How does a small protein grip a surface where greasy side chains, charges of both signs and backbone hydrogen-bonding groups lie side by side? Covering the greasy patches is favorable, but polar groups stripped of water need new partners. That is the problem facing a 92-residue minibinder against ribonuclease H from Bacillota.

Target sequence: MKKKVYAVRKGRETGIFYSWKECETHVKGYSGAQYRSFPSKKEAQQYLSSTLIQNKKHQVSPPPQNIKEQPTKLRSSGVSQESIVEVYIDGSYNMKRKIAGYGLVMIVQNQVYLKDFSAYPYSDVTATHNVGAELMGARRAVELALANGWKHMILYYDYTGIENFATKAWRAKNPQTKEYQDFMQKYMRNIKIQFVKVKAHSGNEYNDLADRLAKYATNL

Starting binder: MERYLPRVTAKYDGDLAEISIYTVPGDGSPAPGKGEEVLIESERVDPSELSEEEIERTLELFRLKLEVNDFDEEFIERTLDLVREELEKLRQ

A model of the two together, with the target as the first chain:
């Protein structure tokens, strides 16, 4: 792990660099930069060689950011466990790629604390695709809050099942909804969740960001 | 000017493993029960399907998740090294 090699596919200059300081001059602030580190020159060369073959697979846009472009405040560990955490979630599904994804924006003390997203292949022909992703986003929100010791969350969601499966107002019948219901039943004992259903196109910037993150995730 | 160090764990949950990334204050005070360790990212992987291609895809996903939260490149690279180590252990 001693010496890393950096490969730049897109930047001010492309090629192989032997320090982060050198690589940084070519990628920092460059829109659409593509670069990666490797433990060896051989692997870095393979990354550059596969650009001609894998550009379609590995050409990714930068993740969406806040309209205000506020930095994430993750290092503020002084945030009280008594704080109310607000989380906006959304799900998306890419029909062509059969990939579901969620987006999540976590706000503490009126500041964006964390942004998250994930995507996964989805082949269950019996389930609704984007709503399943939103369920995973809600689970993720609870996991983050519990791991960080928060005891009160306001969860902003679109899909009615987010609340109704969690509270058992709806009977969960398929494996995904049953897993979600079981998780929420177990862990809502440790965190108070206020469910707030939002309407599409309400103009809320955090809901819009969560939507963009979800769609971003499905196109990775 | 505060520096945070990455801590990466892998825990089985049934047939899947959950890879989790935490930040820990860089002052050498790693007290997980004090609330100073912050979970920031996690992903579930299937250890039985961890090809080299799957490992690279997982690392790229974690990179993007860290980038959206404005972590600097040194932190990201250290974190990805640790994630790769955990993924390689799972493959064995």
């Amino acid at each position: 792990m001693k010496k890393k090699v950096y490969a730049v596919r897109k930047g001010r200059e492309t090629g192989i660099f032997y320090s982060w300081k050198e690589c940084e001059t070519h990628v920092k602030g460059y829109s659409g930069a593509q670069y990666r580190s490797f433990p060896s020159k051989k692997e870095a060369q393979q990354y550059l060689s596969s650009t001609l073959i894998q550009n379609k697979k590995h050409q990714v846009s930068p993740p969406p950011q806040n309209i205000k472009e506020q930095p994430t405040k993750l290092r503020s560990s002084g945030v009280s466990q008594e704080s109310i955490v607000e989380v906006y979630i959304d799900g998306s599904y890419n029909m062509k790629r059969k990939i579901a994804g969620y987006g999540l924006v976590m706000i503490v003390q009126n500041q964006v604390y964390l942004k998250d997203f994930s995507a996964y292949p989805y082949s269950d022909v019996t389930a609704t695709h984007n709503v399943g992703a939103e369920l995973m986003g809600a689970r993720r929100a609870v996991e983050l809050a519990l791991a960080n010791g928060w005891k009160h969350m306001i969860l902003y969601y679109d899909y009615t099942g987010i609340e109704n499966f969690a509270t058992k107002a709806w009977r969960a019948k398929n494996p995904q909804t049953k897993e979600y219901q079981d998780f929420m039943q177990k862990y809502m004992r440790n965190i108070k969740i206020q469910f707030v259903k939002v309407k599409a196109h309400s103009g809320n910037e955090y809901n819009d960001l969560a939507d963009r993150l979800a769609k971003y995730a499905t196109n990775l | 000017m505060e520096r945070y160090l990455p801590r990466v764990t892998a825990k089985y949950d049934g047939d899947l493993a959950e890879i989790s990334i935490y930040t820990v204050p860089g002052d050498g005070s790693p007290a997980p029960g004090k609330g100073e360790e912050v979970l920031i990212e996690s992903e579930r992987v299937d250890p039985s399907e961890l090809s080299e291609e799957e490992i690279e895809r997982t690392l790229e996903l974690f990179r993007l998740k860290l980038e959206v939260n404005d972590f600097d490149e040194e932190f990201i690279e250290r974190t990805l090294d640790l994630v790769r180590e955990e993924l390689e252990k799972l493959r064995q």

All structures and binding effects here are computed predictions, and experiments might show something different. Each candidate is made from, and compared with, the best design so far, called the reference.

## Glutamate to tyrosine

What does E41→Y do on the binder's third strand? It is predicted to strengthen binding, and becomes the reference. The glutamate sits near target D116, another negative charge. Tyrosine instead rests against target L114 and D116 and hydrogen-bonds to the K115 backbone, plausibly replacing repulsion with useful contact.

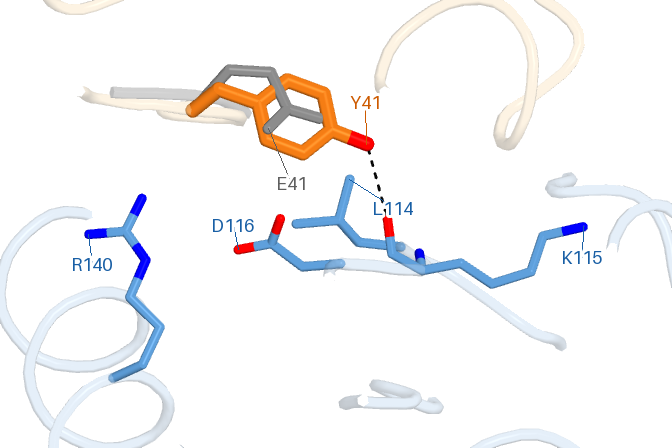
E41→Y, with the old side chain gray, the new one orange, and target L114, K115, D116 and R140 blue. Dashes in these pictures mark polar contacts in a single prediction; a bond that most other predictions lack is treated as absent in the text.

## Trimming the strand

How does nearby E43→A fare? Computed binding goes down. The glutamate has no steady partner in this reference, while alanine meets target I67 in a different binding pose. These contacts don't explain the loss.

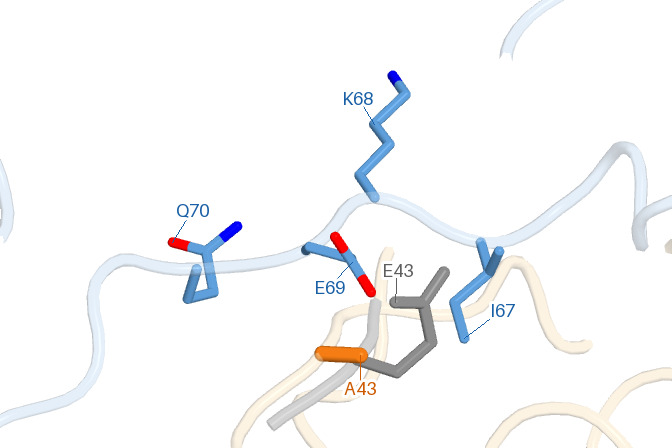
E43→A with target I67, K68, E69 and Q70.

## Along the first helix

What about E60→W/K65→G/E67→L/D70→S, in the first helix and following loop? The set is predicted to be severely damaging, with no reliable placement on the target. Glycine cannot reproduce binder K65's salt bridge to target D116 or its side-chain contacts with F117, and may loosen the helix. The other mutations could share the blame.

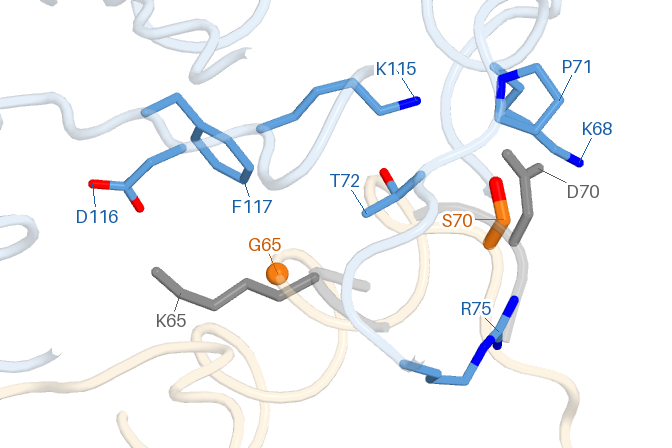
D70→S and K65→G with target P71, T72, D116 and F117.

## Scattered mutations

Does Y4→L/S48→E/L61→E/F71→I, spanning strand, helix and loops, make a difference? Computed binding holds about level, and the reference stays. Binder E48 forms a salt bridge with target R36, and binder E61 hydrogen-bonds to the backbone of target L52 and I53. Hydrogen bonds to target N148 and R140 disappear as the binder shifts, perhaps cancelling the gains.

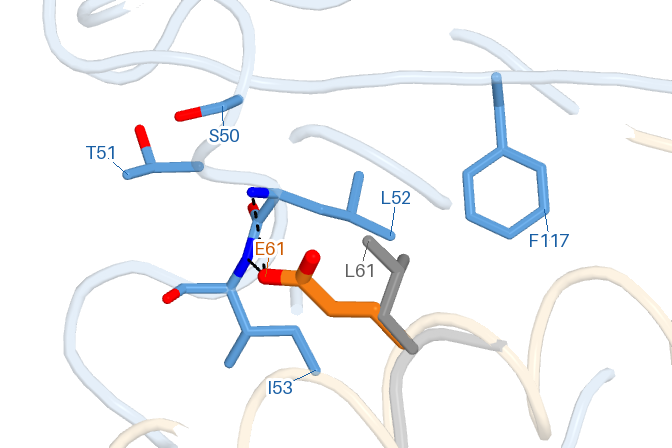
L61→E with target S50, T51, L52, I53 and F117.

## A longer amide

What happens with N69→Q at the helix's end? It is predicted to weaken binding. Glutamine keeps the hydrogen bond to the target K115 backbone but loses asparagine's packing against target T72 and K115. Third-strand contacts with target A147 and N148 also go, suggesting that the extra length displaces the binder.

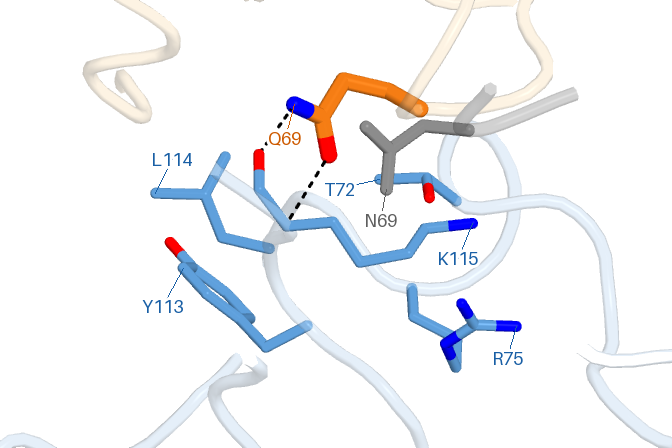
N69→Q with target T72, R75, L114 and K115.

## Neutralizing a loop

Does the loop mutation D15→N matter? Computed binding is essentially unchanged, and it is not kept. It removes a negative charge near target E43, but asparagine finds no steady partner.

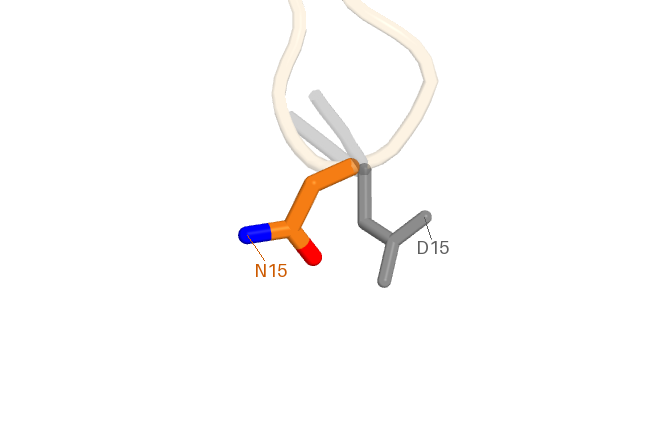
D15→N, with no target residue close enough to draw.

## Three nonpolar side chains

What comes of L16→M/T23→L/V68→L, on the second strand and first helix? Computed binding goes up, making this the reference. Binder L68 retains valine's contacts with target K115 and F117 and reaches L213, though it leaves P63 and I67. Binder M16 has no steady contact and L23 only grazes the target, so L68 is the likeliest contributor, although it is not tested alone.

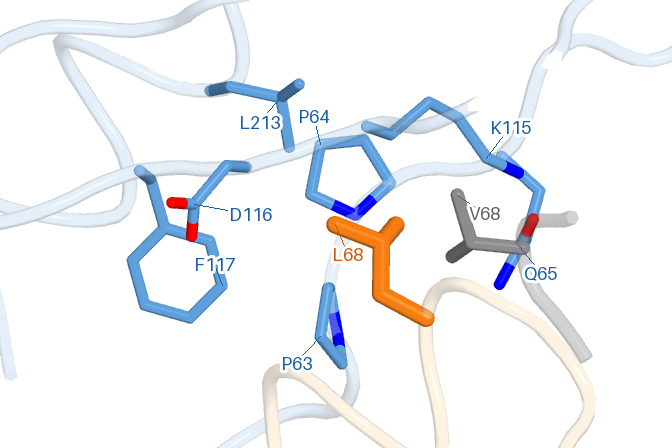
V68→L with target P63, K115, F117 and L213.

## A first-strand arginine

How about Y12→R on the first strand? It is predicted to be tolerated, without enough change to replace the reference. Neither side chain steadily touches the target.

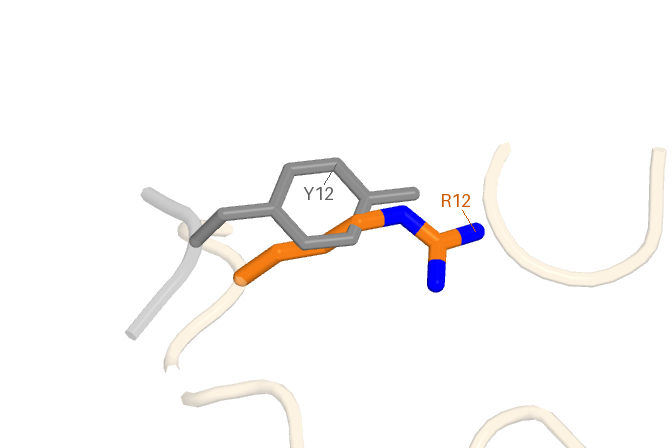
Y12→R, with no target residue near enough to show.

## Strand, helix and loop

Where does V38→N/Y41→H/K65→G/D70→W lead? Computed binding goes down sharply, and no dependable pose emerges. The mutations remove binder Y41 and K65, which both engage the target strand around D116. That double loss is a plausible cause, though nothing here isolates it.

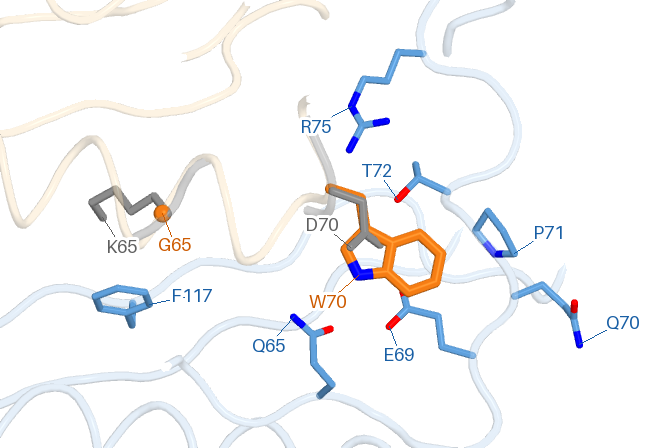
D70→W and K65→G with target P71, T72, R75 and F117.

## Around the helix end

And E60→Y/E67→L/L68→K/F71→W? This candidate is predicted to weaken binding greatly, leaving its position on the target uncertain. Lysine puts a charge where binder L68 meets target F117 and L213, beside the positive K115. That looks unfavorable, but the accompanying mutations may matter too.

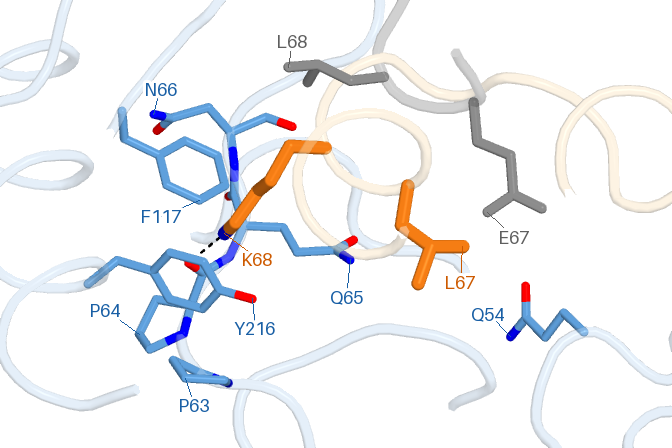
L68→K and E67→L with target P63, Q65, F117 and Y216.

## A second-strand arginine

Does S20→R alter anything? Computed binding stays about the same, as does the reference. Serine has no lasting target contact here, and the longer arginine finds none either.

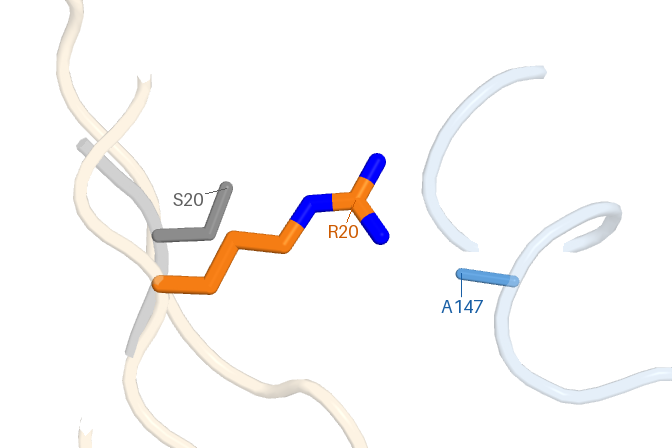
S20→R with target A147.

## Relocating tyrosine

What if the third strand and first helix take Y41→E/E43→L/E60→Y/L61→Y? The combination is predicted to be damaging. Binder Y61 supplies a hydrogen bond to target S118 as binder position 43 loses one. Meanwhile, glutamate at binder position 41 again faces target D116, undoing the earlier gain and probably contributing to the decline.

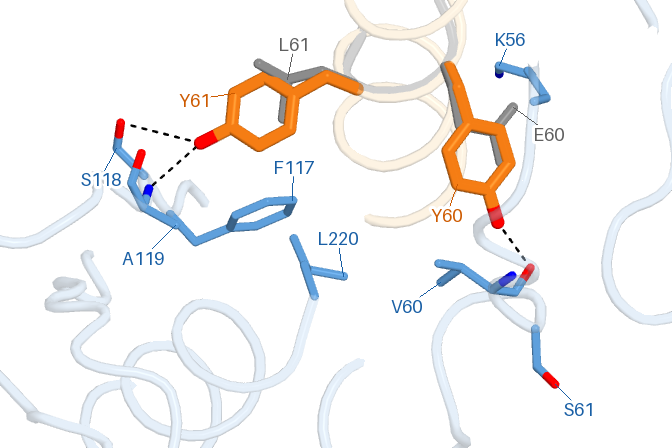
L61→Y and E60→Y with target V60, F117 and S118.

## A ring on the helix

How does L68→Y perform alone? Computed binding goes down. Tyrosine still lies against target K115, F117 and L213, and adds a hydrogen bond to target E69. However, the pose moves, costing binder Y4 its packing and binder Y41 its hydrogen bond. The ring may be too bulky to fit without disturbing other contacts.

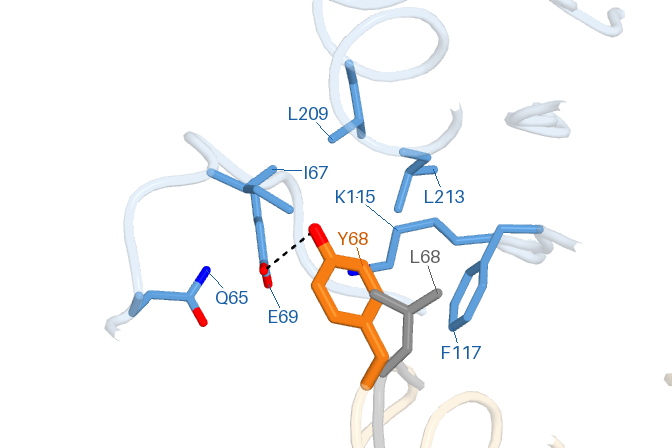
L68→Y with target E69, K115, F117 and L213.

## An acid and two rings

What does Y4→H/E53→W/L68→D do to the first strand and helix? It is predicted to weaken binding. Binder D68 gains a salt bridge with target K115 but gives up leucine's contacts with F117 and L213. The charge pair may not repay that lost packing, though binder H4 also loses touch with target S76.

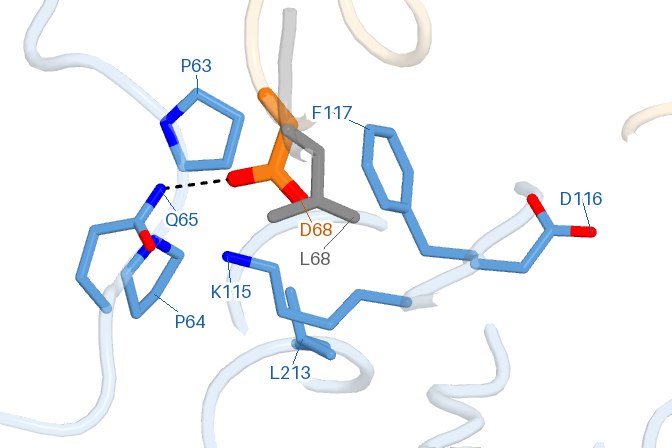
L68→D with target P63, Q65, K115 and F117.

## Glutamate to valine

Is the second strand sensitive to E18→V? The mutation is predicted to be tolerated, with no real gain, and is left behind. Neither residue holds a steady target contact in this comparison.

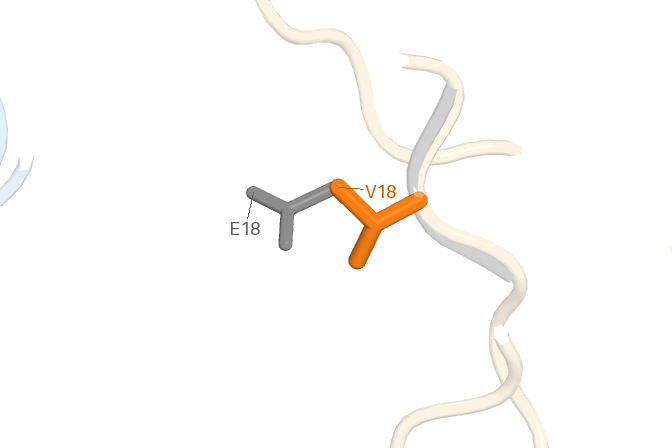
E18→V, with no target residue within drawing range.

## Into the third strand

What follows from D27→E/K34→P/E36→G/L39→E, in the third strand and preceding loop? The set is predicted to be advantageous and becomes the reference. Binder P34 nestles against target S80, Q81 and W150, where lysine had no steady contact. Binder E39 trades leucine's contact with target L144 for a salt bridge to R140, keeping A147 and N148. Either could explain the gain, while binder positions 27 and 36 remain unengaged.

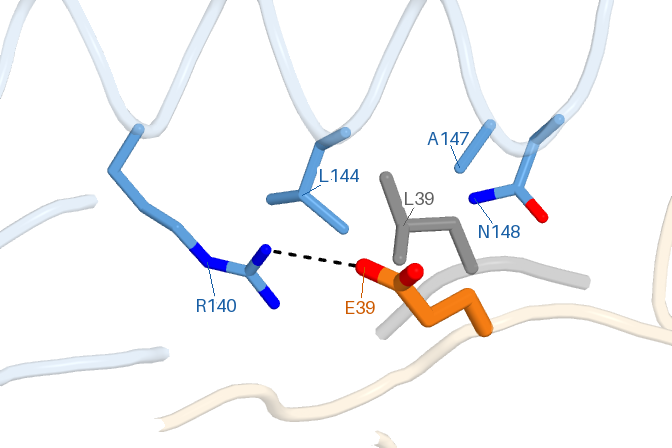
L39→E with target R140, L144, A147 and N148.

## Exchanging charged residues

How does P34→M/K65→R/E67→R/D70→E work out across loops and helix? Computed binding goes down steeply. Binder R65 preserves lysine's contacts and adds target S118, so the trouble may lie elsewhere. Binder M34 merely brushes target Q81, binder R67 loses target P63, and binder E70 lacks aspartate's salt bridge to target K68.

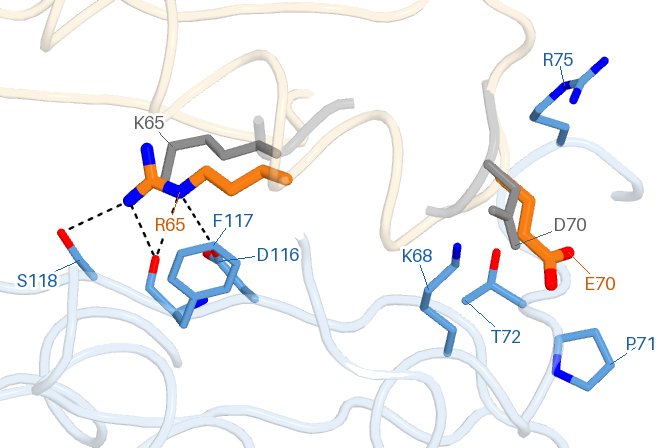
K65→R and D70→E with target K68, P71, D116, F117 and S118.

## One larger, two smaller

What about G33→R/L68→V/F71→L, in two loops and the helix? It is predicted to be highly damaging. Binder V68 no longer reaches target L213, and binder L71 loses target R75. Binder R33 meets target N148, but neighboring P34 lets go of target Q81 and W150, perhaps because replacing glycine reshapes the loop.

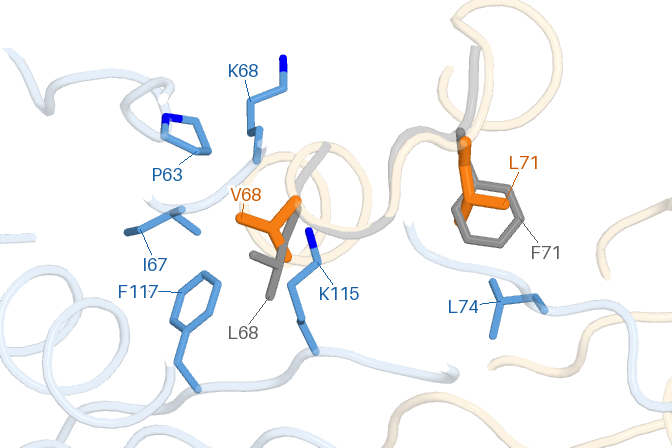
L68→V and F71→L with target P63, I67, L74, K115 and F117.

## What the target asks for

The best design carries L16→M/T23→L/D27→E/K34→P/E36→G/L39→E/E41→Y/V68→L. It is predicted to bind far better than the start, with a confidently modelled interface.

Final binder: MERYLPRVTAKYDGDMAEISIYLVPGEGSPAPGPGGEVEIYSERVDPSELSEEEIERTLELFRLKLELNDFDEEFIERTLDLVREELEKLRQ

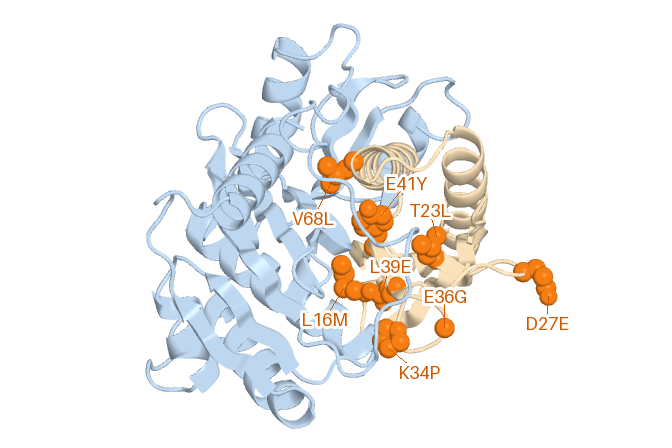
The final complex, with the target pale blue, the binder pale orange and the mutated side chains as orange spheres.

The predictions favor a binder that engages the target strand from L114 to S118 through both side chains and backbone. Single mutations give the clearest preferences: tyrosine over glutamate at binder position 41, glutamate over alanine at 43, leucine over tyrosine at 68, and asparagine over glutamine at 69. Position 68 appears to want a medium-sized nonpolar side chain that reaches target F117 and L213.

Grouped mutations give more tentative support to binder P34 against target W150, binder E39 beside target R140, and a positive charge at binder position 65 opposite target D116. Every candidate altering K65 fares much worse in prediction, but each also alters binder D70, so their roles remain entangled.

The predictions argue against an acid facing target D116 and, less certainly, against glycine at binder position 65 or a charge at 68. They also favor preserving the overall fit, since a new hydrogen bond or salt bridge may gain nothing if the binder gives up other contacts to make it.